# Mutating a minibinder against a RelE/StbE family toxin

The target is a type II toxin-antitoxin system mRNA interferase toxin of the RelE/StbE family, from Bdellovibrionota.

Target sequence: MYAVDLSRVEKQLRKIPNEIVARLQRWARTVEEFGLPEARKVKGYHDEPLHGQRRGQRSIRLGIKWRAIYGESESDELIMVIVEEITPHDYRTK

Starting binder sequence: MEEEEDDDDEKLKKLRKKRARLEILKEFLKSMKKSTKRFEEWVKEIKKEPENKDDSDNPKLEFLERFKENHKKIMKIIEKKIKKLERELSQ

The two are predicted to dock like this:
């Protein structure tokens, strides 16, 4: 079972545009209904792994300027997809 | 010399795994309780806006209400799993 945890980014959600919130919501619903593997097949999100200090985490695009960074944690058949940060910057820059 | 160490080691491994699972579930529950409380506060703020010309903020309100309800369902599942693990660890 998949659940998306947005508790760490609530303050950031208040600051982002409505259209970006809607895109995040659609992604989160896809993850919860169909699982993370199916959500990663959606090419528009550009889901890709991160490296360095964020190794084990991944990034999705919610728009030209917006990214969400997430990780996974599992216990007892529950996979929590934890959104760690929503940022207006490109984290791919060194 | 070394007859039943595999059984004892395996039993100890299982207990450690259950303890780790319990701690992760407790962190999940704590995080979701915090999130639910903050989402409730945010919903109240949106509903108080006197300039709310109708529907401009409906995407955020719809998102928050749906997320809040989903979090409540997930928290009940987590609480059941925590209780099960606590009973197993007390045996």
């Amino acid at each position: 079972m998949y659940a998306v945890d947005l508790s760490r980014v609530e303050k950031q959600l208040r600051k982002i545009p409505n259209e970006i919130v809607a895109r995040l919501q659609r992604w989160a619903r896809t993850v919860e209904e169909f699982g993370l593997p199916e959500a990663r097949k959606v090419k528009g999100y550009h889901d890709e792994p991160l490296h360095g200090q964020r190794r084990g985490q991944r990034s999705i695009r919610l728009g030209i300027k917006w990214r969400a960074i997430y990780g996974e944690s599992e216990s007892d058949e529950l996979i929590m997809v934890i959104v760690e940060e929503i940022t207006p910057h490109d984290y791919r820059t060194k | 010399m070394e007859e039943e160490e595999d059984d004892d080691d395996e039993k100890l491994k299982k207990l450690r795994k259950k303890r780790a699972r319990l701690e992760i579930l407790k962190e999940f529950l704590k995080s979701m309780k915090k999130s639910t409380k903050r989402f409730e506060e945010w919903v109240k703020e949106i509903k108080k806006e006197p300039e709310n010309k109708d529907d401009s903020d409906n995407p955020k309100l719809e998102f928050l209400e749906r997320f809040k309800e989903n979090h409540k369902k997930i928290m009940k599942i987590i609480e059941k799993k925590i209780k099960k693990l606590e009973r197993e660890l007390s045996q």

All structures here are computed models, and all binding outcomes are predictions rather than measurements.

## Design 1: F28I and F63Y

The F28I/F63Y variant is predicted to bind far less well than the starting binder, our first parent sequence. In the parent, binder Phe28 rests against target Ser73, Leu78 and Met80, while binder Phe63 meets target Leu6, Leu13, Val21 and Gln25. Both largely hydrophobic patches may be disturbed, but the variant cannot be placed reliably on the target.

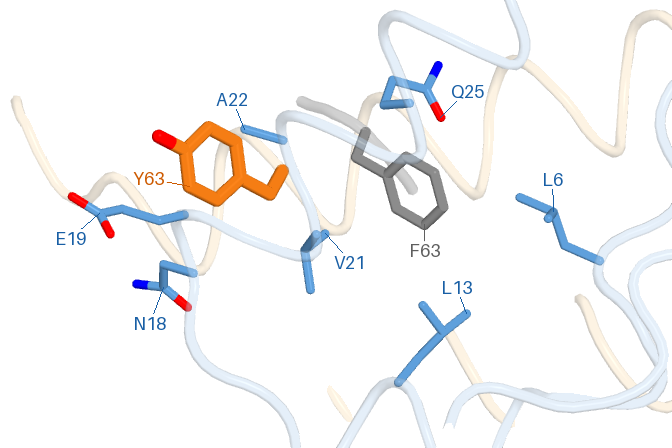
F63Y, with the old side chain gray, the new one orange, and target residues including Leu6, Leu13 and Val21 blue. In every panel, a dashed line is a polar contact in that particular model; the description keeps to bonds found in a majority of the models.

## Design 2: S31L and E45D

Against the parent sequence, predicted binding with S31L and E45D is about equivalent. Binder Leu31 trades serine's hydrogen bonds to target Asp5 and Ser7 for packing against target Asp5 and Ile82. Binder Asp45, though shorter than glutamate, keeps the salt bridge to target Arg14. Neither mutation is kept.

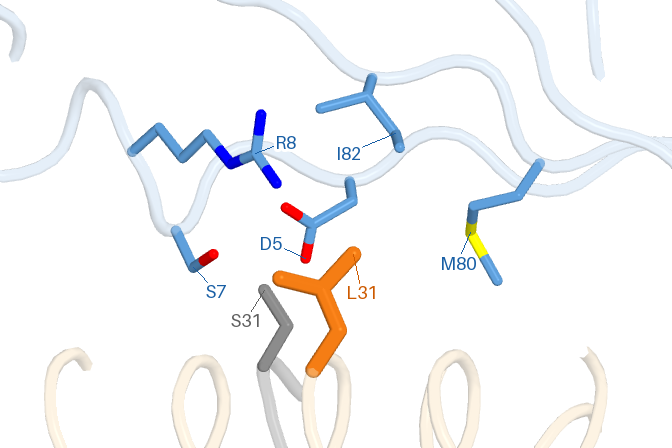
S31L beside target Asp5, Ser7 and Ile82.

## Design 3: L25T and K60E

If the binder acquires L25T and K60E, the complex is expected to be far less stable. Binder Leu25 originally lies against target Ser75 and Asp76, and binder Lys60 hydrogen-bonds to the backbone of target Ile16. Threonine offers less hydrophobic surface and glutamate reverses the charge, but no dependable model shows the consequences.

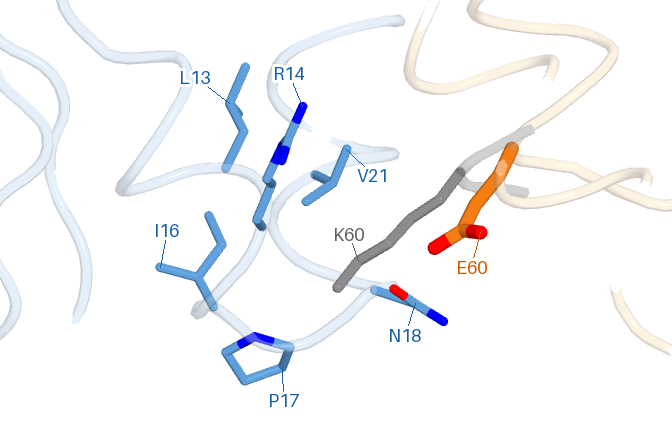
K60E near target Ile16, Asn18 and Val21.

## Design 4: F39L and E41K

F39L with E41K is predicted to leave the binder less able to bind. Binder Phe39 contacts target Leu6 and Glu10, whereas binder Glu41 has no steady partner. The lost ring is the likelier cause, although the variant's placement is uncertain.

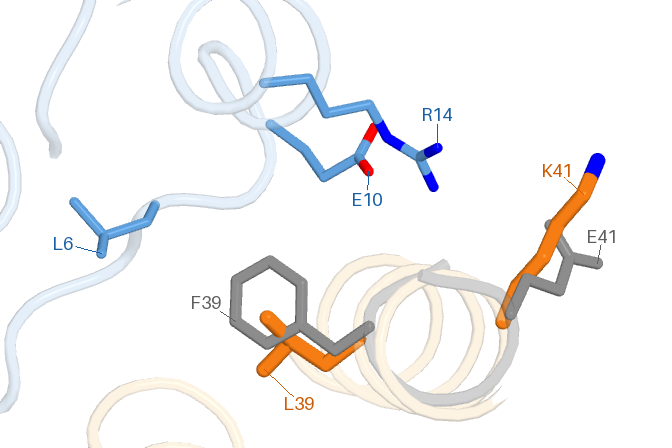
F39L and E41K with target Leu6, Glu10 and Arg14.

## Design 5: F28S and W42Q

Compared with the parent sequence, F28S with W42Q has far worse computed binding. Polar side chains replace binder Phe28, on the target's strands, and binder Trp42, against the target's helical Leu13 and Arg14. This probably sacrifices buried surface, though the new contacts are unresolved.

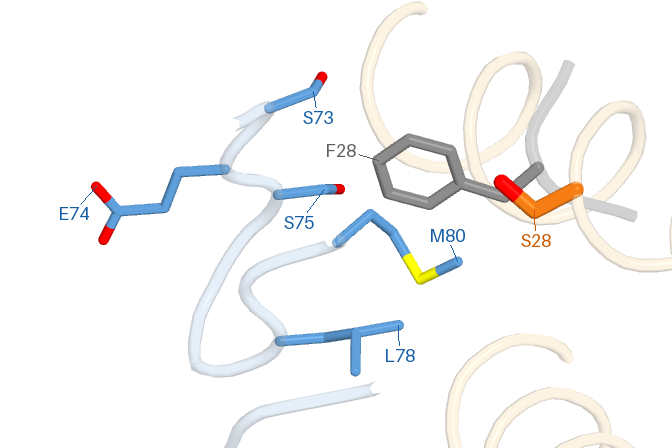
F28S opposite target Ser73, Leu78 and Met80.

## Design 6: L25T and F63H

With L25T and F63H, the modeled complex is less stable. Binder Thr25 hydrogen-bonds to target Ser75 but leaves target Asp76. Binder His63 touches target Ala22 and Gln25, giving up Leu6, Leu13 and Val21, which suggests that a polar ring suits this greasy patch poorly.

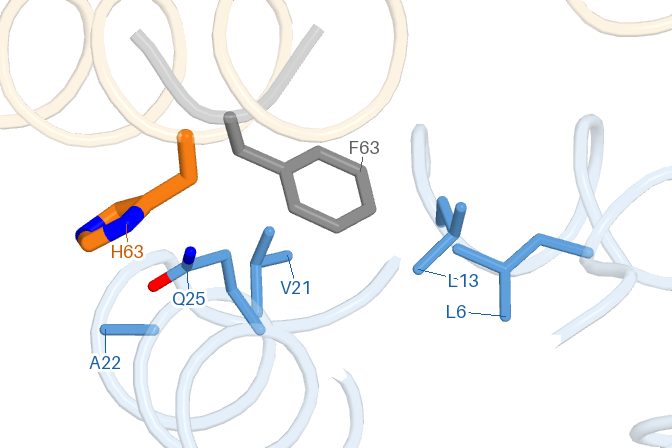
F63H among target Leu6, Leu13, Val21, Ala22 and Gln25.

## Design 7: F28K and K34F

The F28K/K34F variant is expected to bind far less well. A charge replaces the binder ring facing target Leu78 and Met80, and a new ring appears at binder position 34, which had no steady contact. It apparently cannot compensate, though the models settle on no clear arrangement.

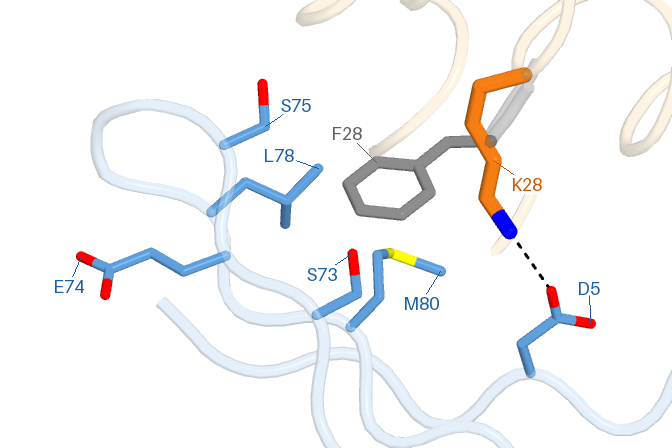
F28K near target Ser73, Leu78 and Met80.

## Design 8: S56G, K60N and E62Y

Set against the parent sequence, S56G, K60N and E62Y give worse predicted binding. Binder Asn60 hydrogen-bonds to target Asn18 instead of the Ile16 backbone, binder Tyr62 only grazes target Arg29, and binder Gly56 stays unengaged. Nearby, binder Phe63 loses target Leu13 and Val21, which may be the real cost.

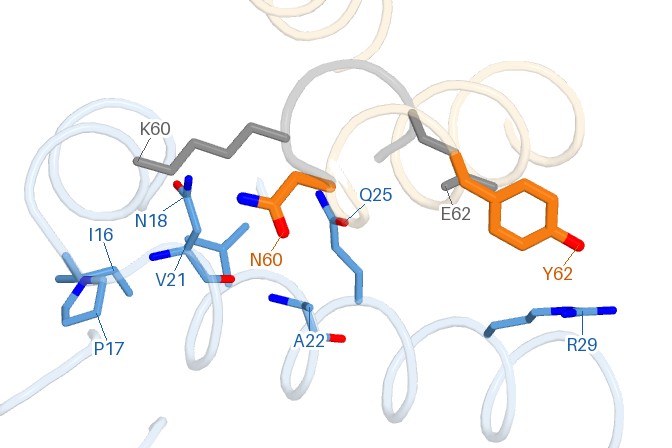
K60N and E62Y with target Ile16, Asn18, Val21 and Arg29.

## Design 9: S35Y and D57S

Adding S35Y and D57S is predicted to destabilize the complex. Binder Tyr35 reaches target Leu6 and Glu10 as well as serine's original partner, Ser7, while binder position 57 remains without steady contact. These contacts do not explain the decline.

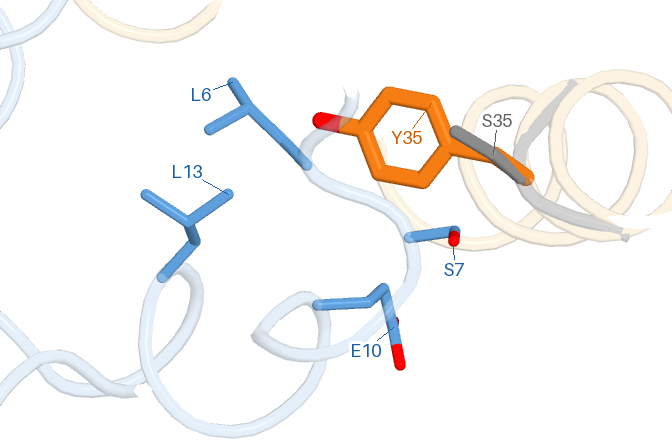
S35Y beside target Leu6, Ser7 and Glu10.

## Design 10: R21S and F28M

R21S with F28M is predicted to weaken binding. Binder Ser21 adds a hydrogen bond to target Ser75 but forfeits arginine's salt bridge to target Asp76. Binder Met28 keeps phenylalanine's partners, so either the lost charge pair or methionine's flexibility could be responsible. The parent sequence is still the starting binder.

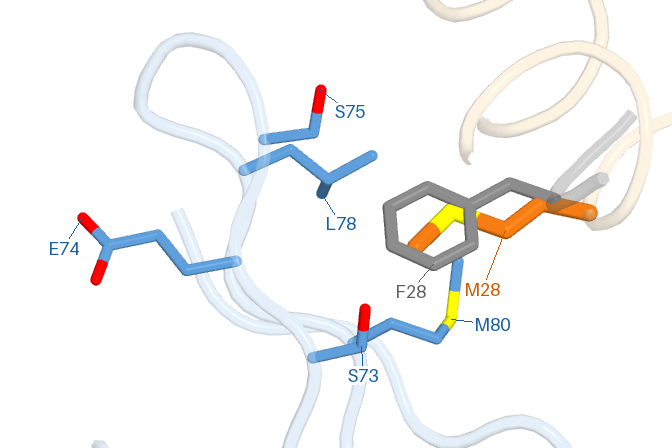
F28M facing target Ser73, Leu78 and Met80.

## Design 11: S35T, R66Y and N70R

Relative to the parent sequence, S35T, R66Y and N70R give far better computed binding. In the parent, binder Arg66 sits close to target Arg29, pairing two positive charges. Tyr66 removes that likely repulsion, lies along target Gln25 and Arg29, and hydrogen-bonds to target Glu32. One helical turn away, binder Arg70 replaces asparagine's hydrogen bond to Glu32 with a salt bridge and also bonds to the backbone of target Tyr2.

On the binder's first helix, Thr35 hydrogen-bonds to target Glu10 and the Ser7 backbone, where serine only leaned on Ser7. Binder Phe63, Phe67 and Ile74 also gain contact with target Leu24, Ala28 and Met1, respectively. Better charge matching is a plausible explanation, but no mutation can be credited alone. All three enter the new parent sequence.

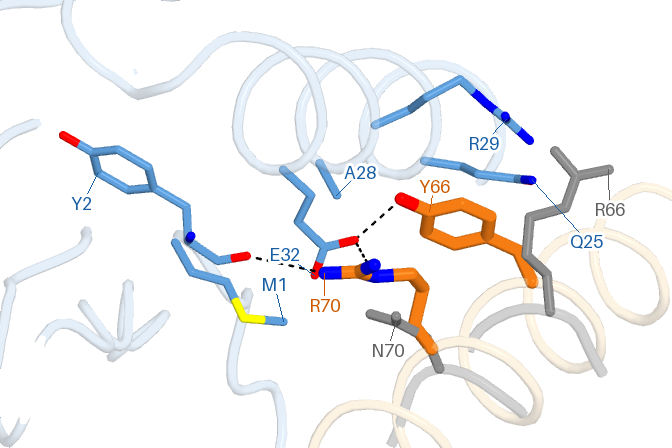
R66Y and N70R with target Tyr2, Gln25, Arg29 and Glu32.

## Design 12: F28Y, P59T and I78M

If this parent acquires F28Y, P59T and I78M, the complex is expected to be less stable. Binder Tyr28 hydrogen-bonds to target Ser73 but loses target Glu74 and Leu78, perhaps a poor exchange. Binder Met78 adds target Met80 to its contacts, and binder Thr59 meets target Asn18 as proline did.

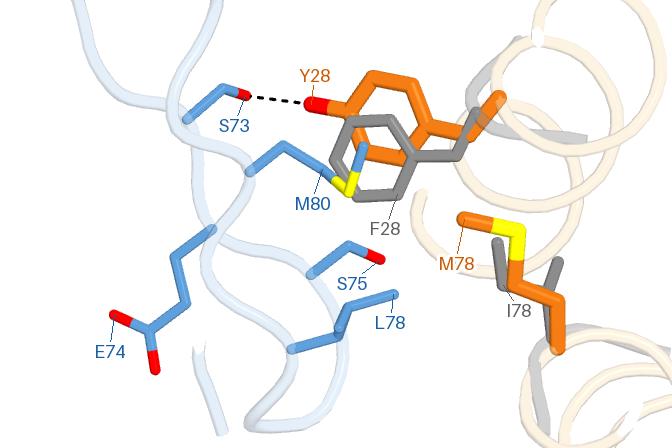
F28Y and I78M near target Ser73, Leu78 and Met80.

## Design 13: I24T and S31N

The I24T/S31N variant is predicted to bind better. Binder Thr24 keeps isoleucine's contact with target Ser75, and binder Asn31 settles against target Ser7, which the parent's serine only brushes. Both may suit their polar surroundings, but the small contact changes do not reveal which matters. Both join the parent sequence.

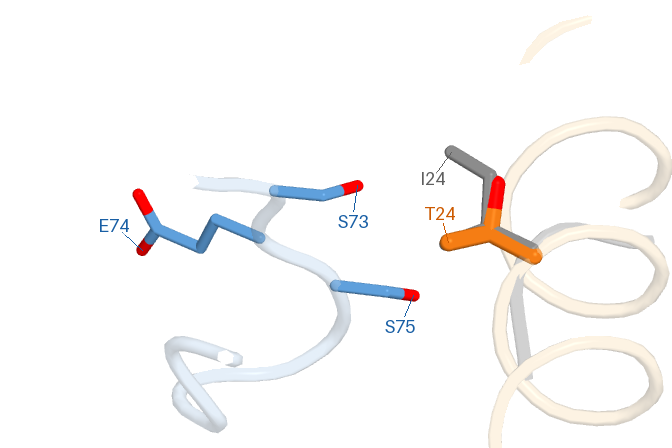
I24T beside target Ser73, Glu74 and Ser75.

## Design 14: K34R, P59V and S90A

Against the updated parent, predicted binding with K34R, P59V and S90A is about equivalent. Binder Arg34 gains a hydrogen bond to the target's Ser7 backbone, possibly offset by binder Lys60 releasing target Ile16 and Val21. Binder Val59 retains target Asn18, and binder Ala90 has no steady partner. None is kept.

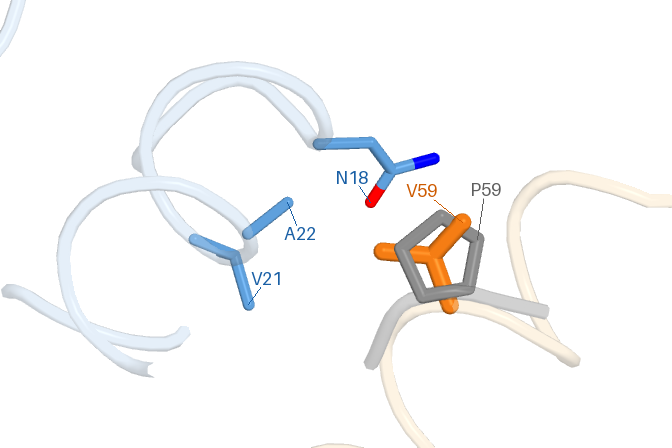
P59V near target Asn18, Val21 and Ala22.

## Design 15: W42L, P59V and I74V

With W42L, P59V and I74V, the modeled complex loses stability. Binder Val59 still touches target Asn18, and binder Val74 still touches target Met1 and Ala3. Binder Leu42 keeps target Arg14 but no longer reaches Leu13, making the missing tryptophan the leading suspect.

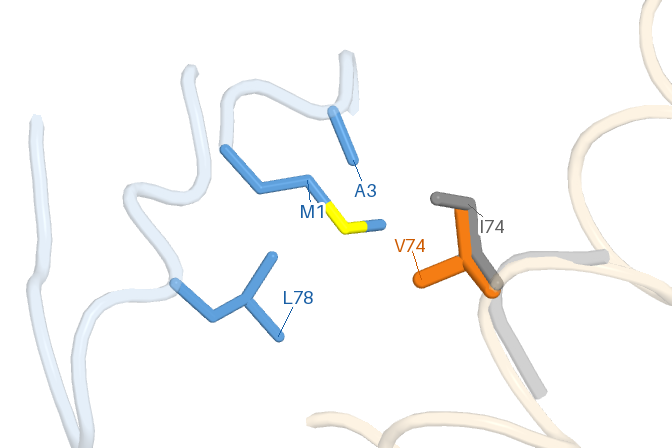
I74V with target Met1, Ala3 and Leu78.

## Design 16: K34R, S56G and P59V

K34R, S56G and P59V are expected to leave binding about as strong as before. Binder Arg34 and Gly56 merely skim the target. Binder Val59 picks up target Val21 as binder Lys60 loses both that contact and its hydrogen bond, apparently an even trade. The parent sequence stands.

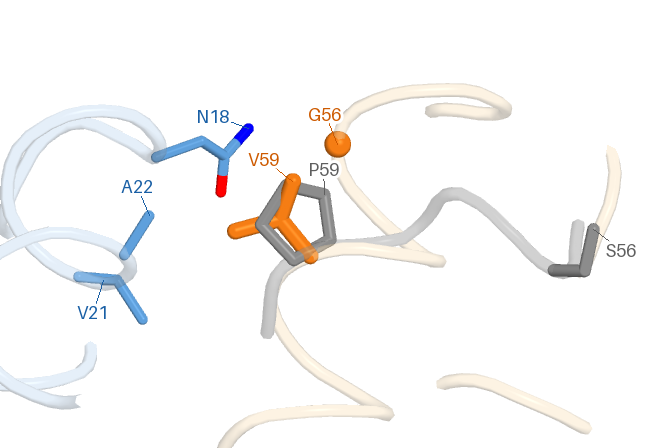
P59V and S56G beside target Asn18, Val21 and Ala22.

## Design 17: N31Y, K34N and E45W

Compared with the parent sequence, N31Y, K34N and E45W give far worse predicted binding. Binder Trp45 loses the salt bridge to target Arg14, binder Tyr31 scarcely reaches target Ser7, and binder Asn34 has no steady contact. Farther away, binder Arg21 loses its salt bridge and binder Phe28 loses target Leu78, suggesting that the first helix shifts.

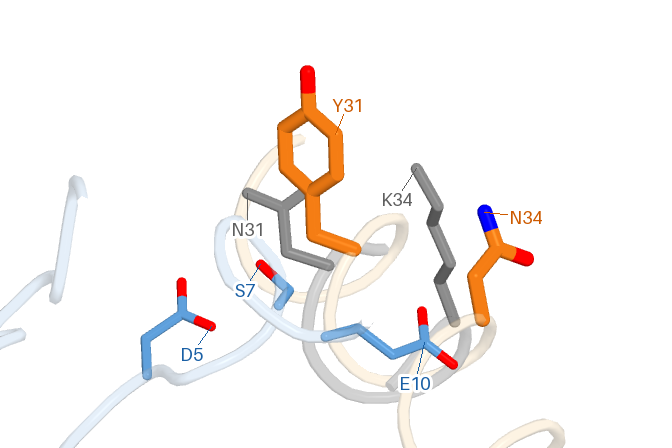
N31Y and K34N near target Asp5, Ser7 and Glu10.

## Design 18: K33Q, R38V and I82M

Given K33Q, R38V and I82M, the complex is predicted to be about as stable as before. Binder Val38 touches target Glu10 without arginine's salt bridge, so that pairing seems dispensable. Binder positions 33 and 82 remain unengaged, and the parent is retained.

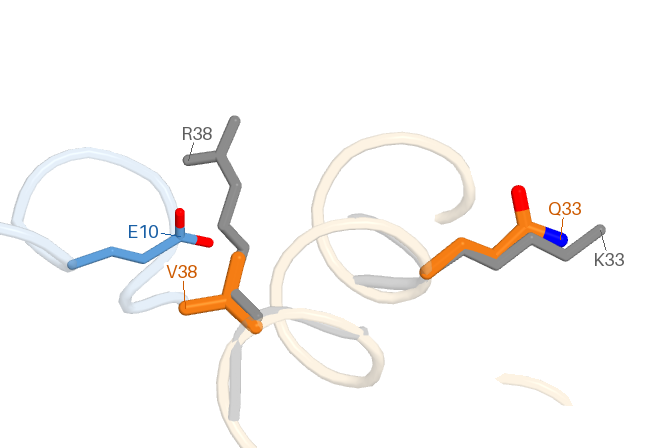
R38V and K33Q with target Glu10.

## Design 19: F39L, P59A and L85F

The F39L/P59A/L85F variant is predicted to bind far less well. Binder Leu39 loses phenylalanine's hold on target Leu6 and Leu13, while binder Ala59 keeps target Asn18. Binder Phe85 presses against target Asp76, which loses its salt bridge with binder Arg21. Lost packing and crowding at this target loop could both contribute.

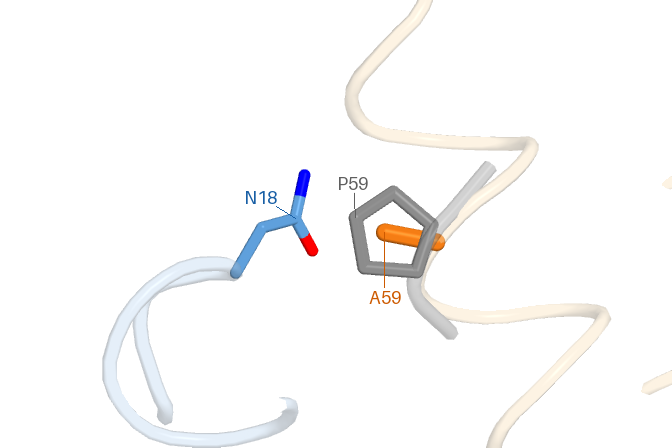
P59A beside target Asn18.

## What the target wants from a binder

The best overall is design 13, carrying I24T, S31N, S35T, R66Y and N70R. Its interface is modeled with confidence, and its predicted binding is far better than the starting binder's.

Final sequence: MEEEEDDDDEKLKKLRKKRARLETLKEFLKNMKKTTKRFEEWVKEIKKEPENKDDSDNPKLEFLEYFKERHKKIMKIIEKKIKKLERELSQ

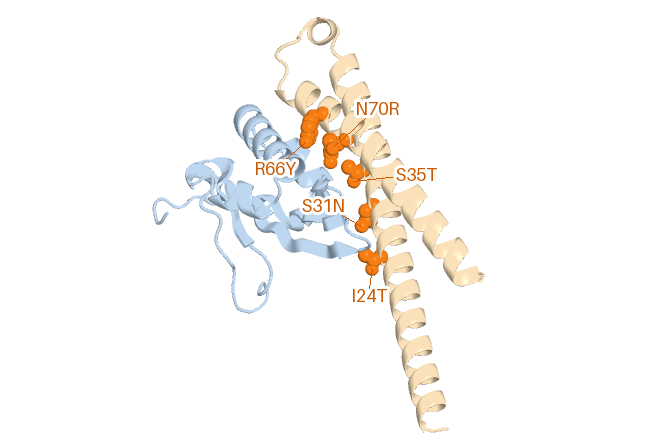
The final complex, with the target pale blue, the binder pale orange and the mutated side chains as orange spheres.

The predictions favor aromatic anchors on the binder's first and third helices: Phe28 against target Leu78 and Met80, and Phe39, Trp42 and Phe63 around target Leu13. Every design replacing one fares worse, even with tyrosine, although each also carries other mutations.

Around these anchors, the models favor complementary charges, pairing binder Arg21, Glu45 and Arg70 with target Asp76, Arg14 and Glu32, respectively. The preferred binder also has a neutral, hydrogen-bonding Tyr66 and compact polar residues at 24, 31 and 35. Binder positions 38 and 59 appear to tolerate valine.

The predictions argue against shrinking the anchors or making them polar, placing a positive charge at binder position 66 beside target Arg29, and putting bulky tyrosine at binder position 31 or 35.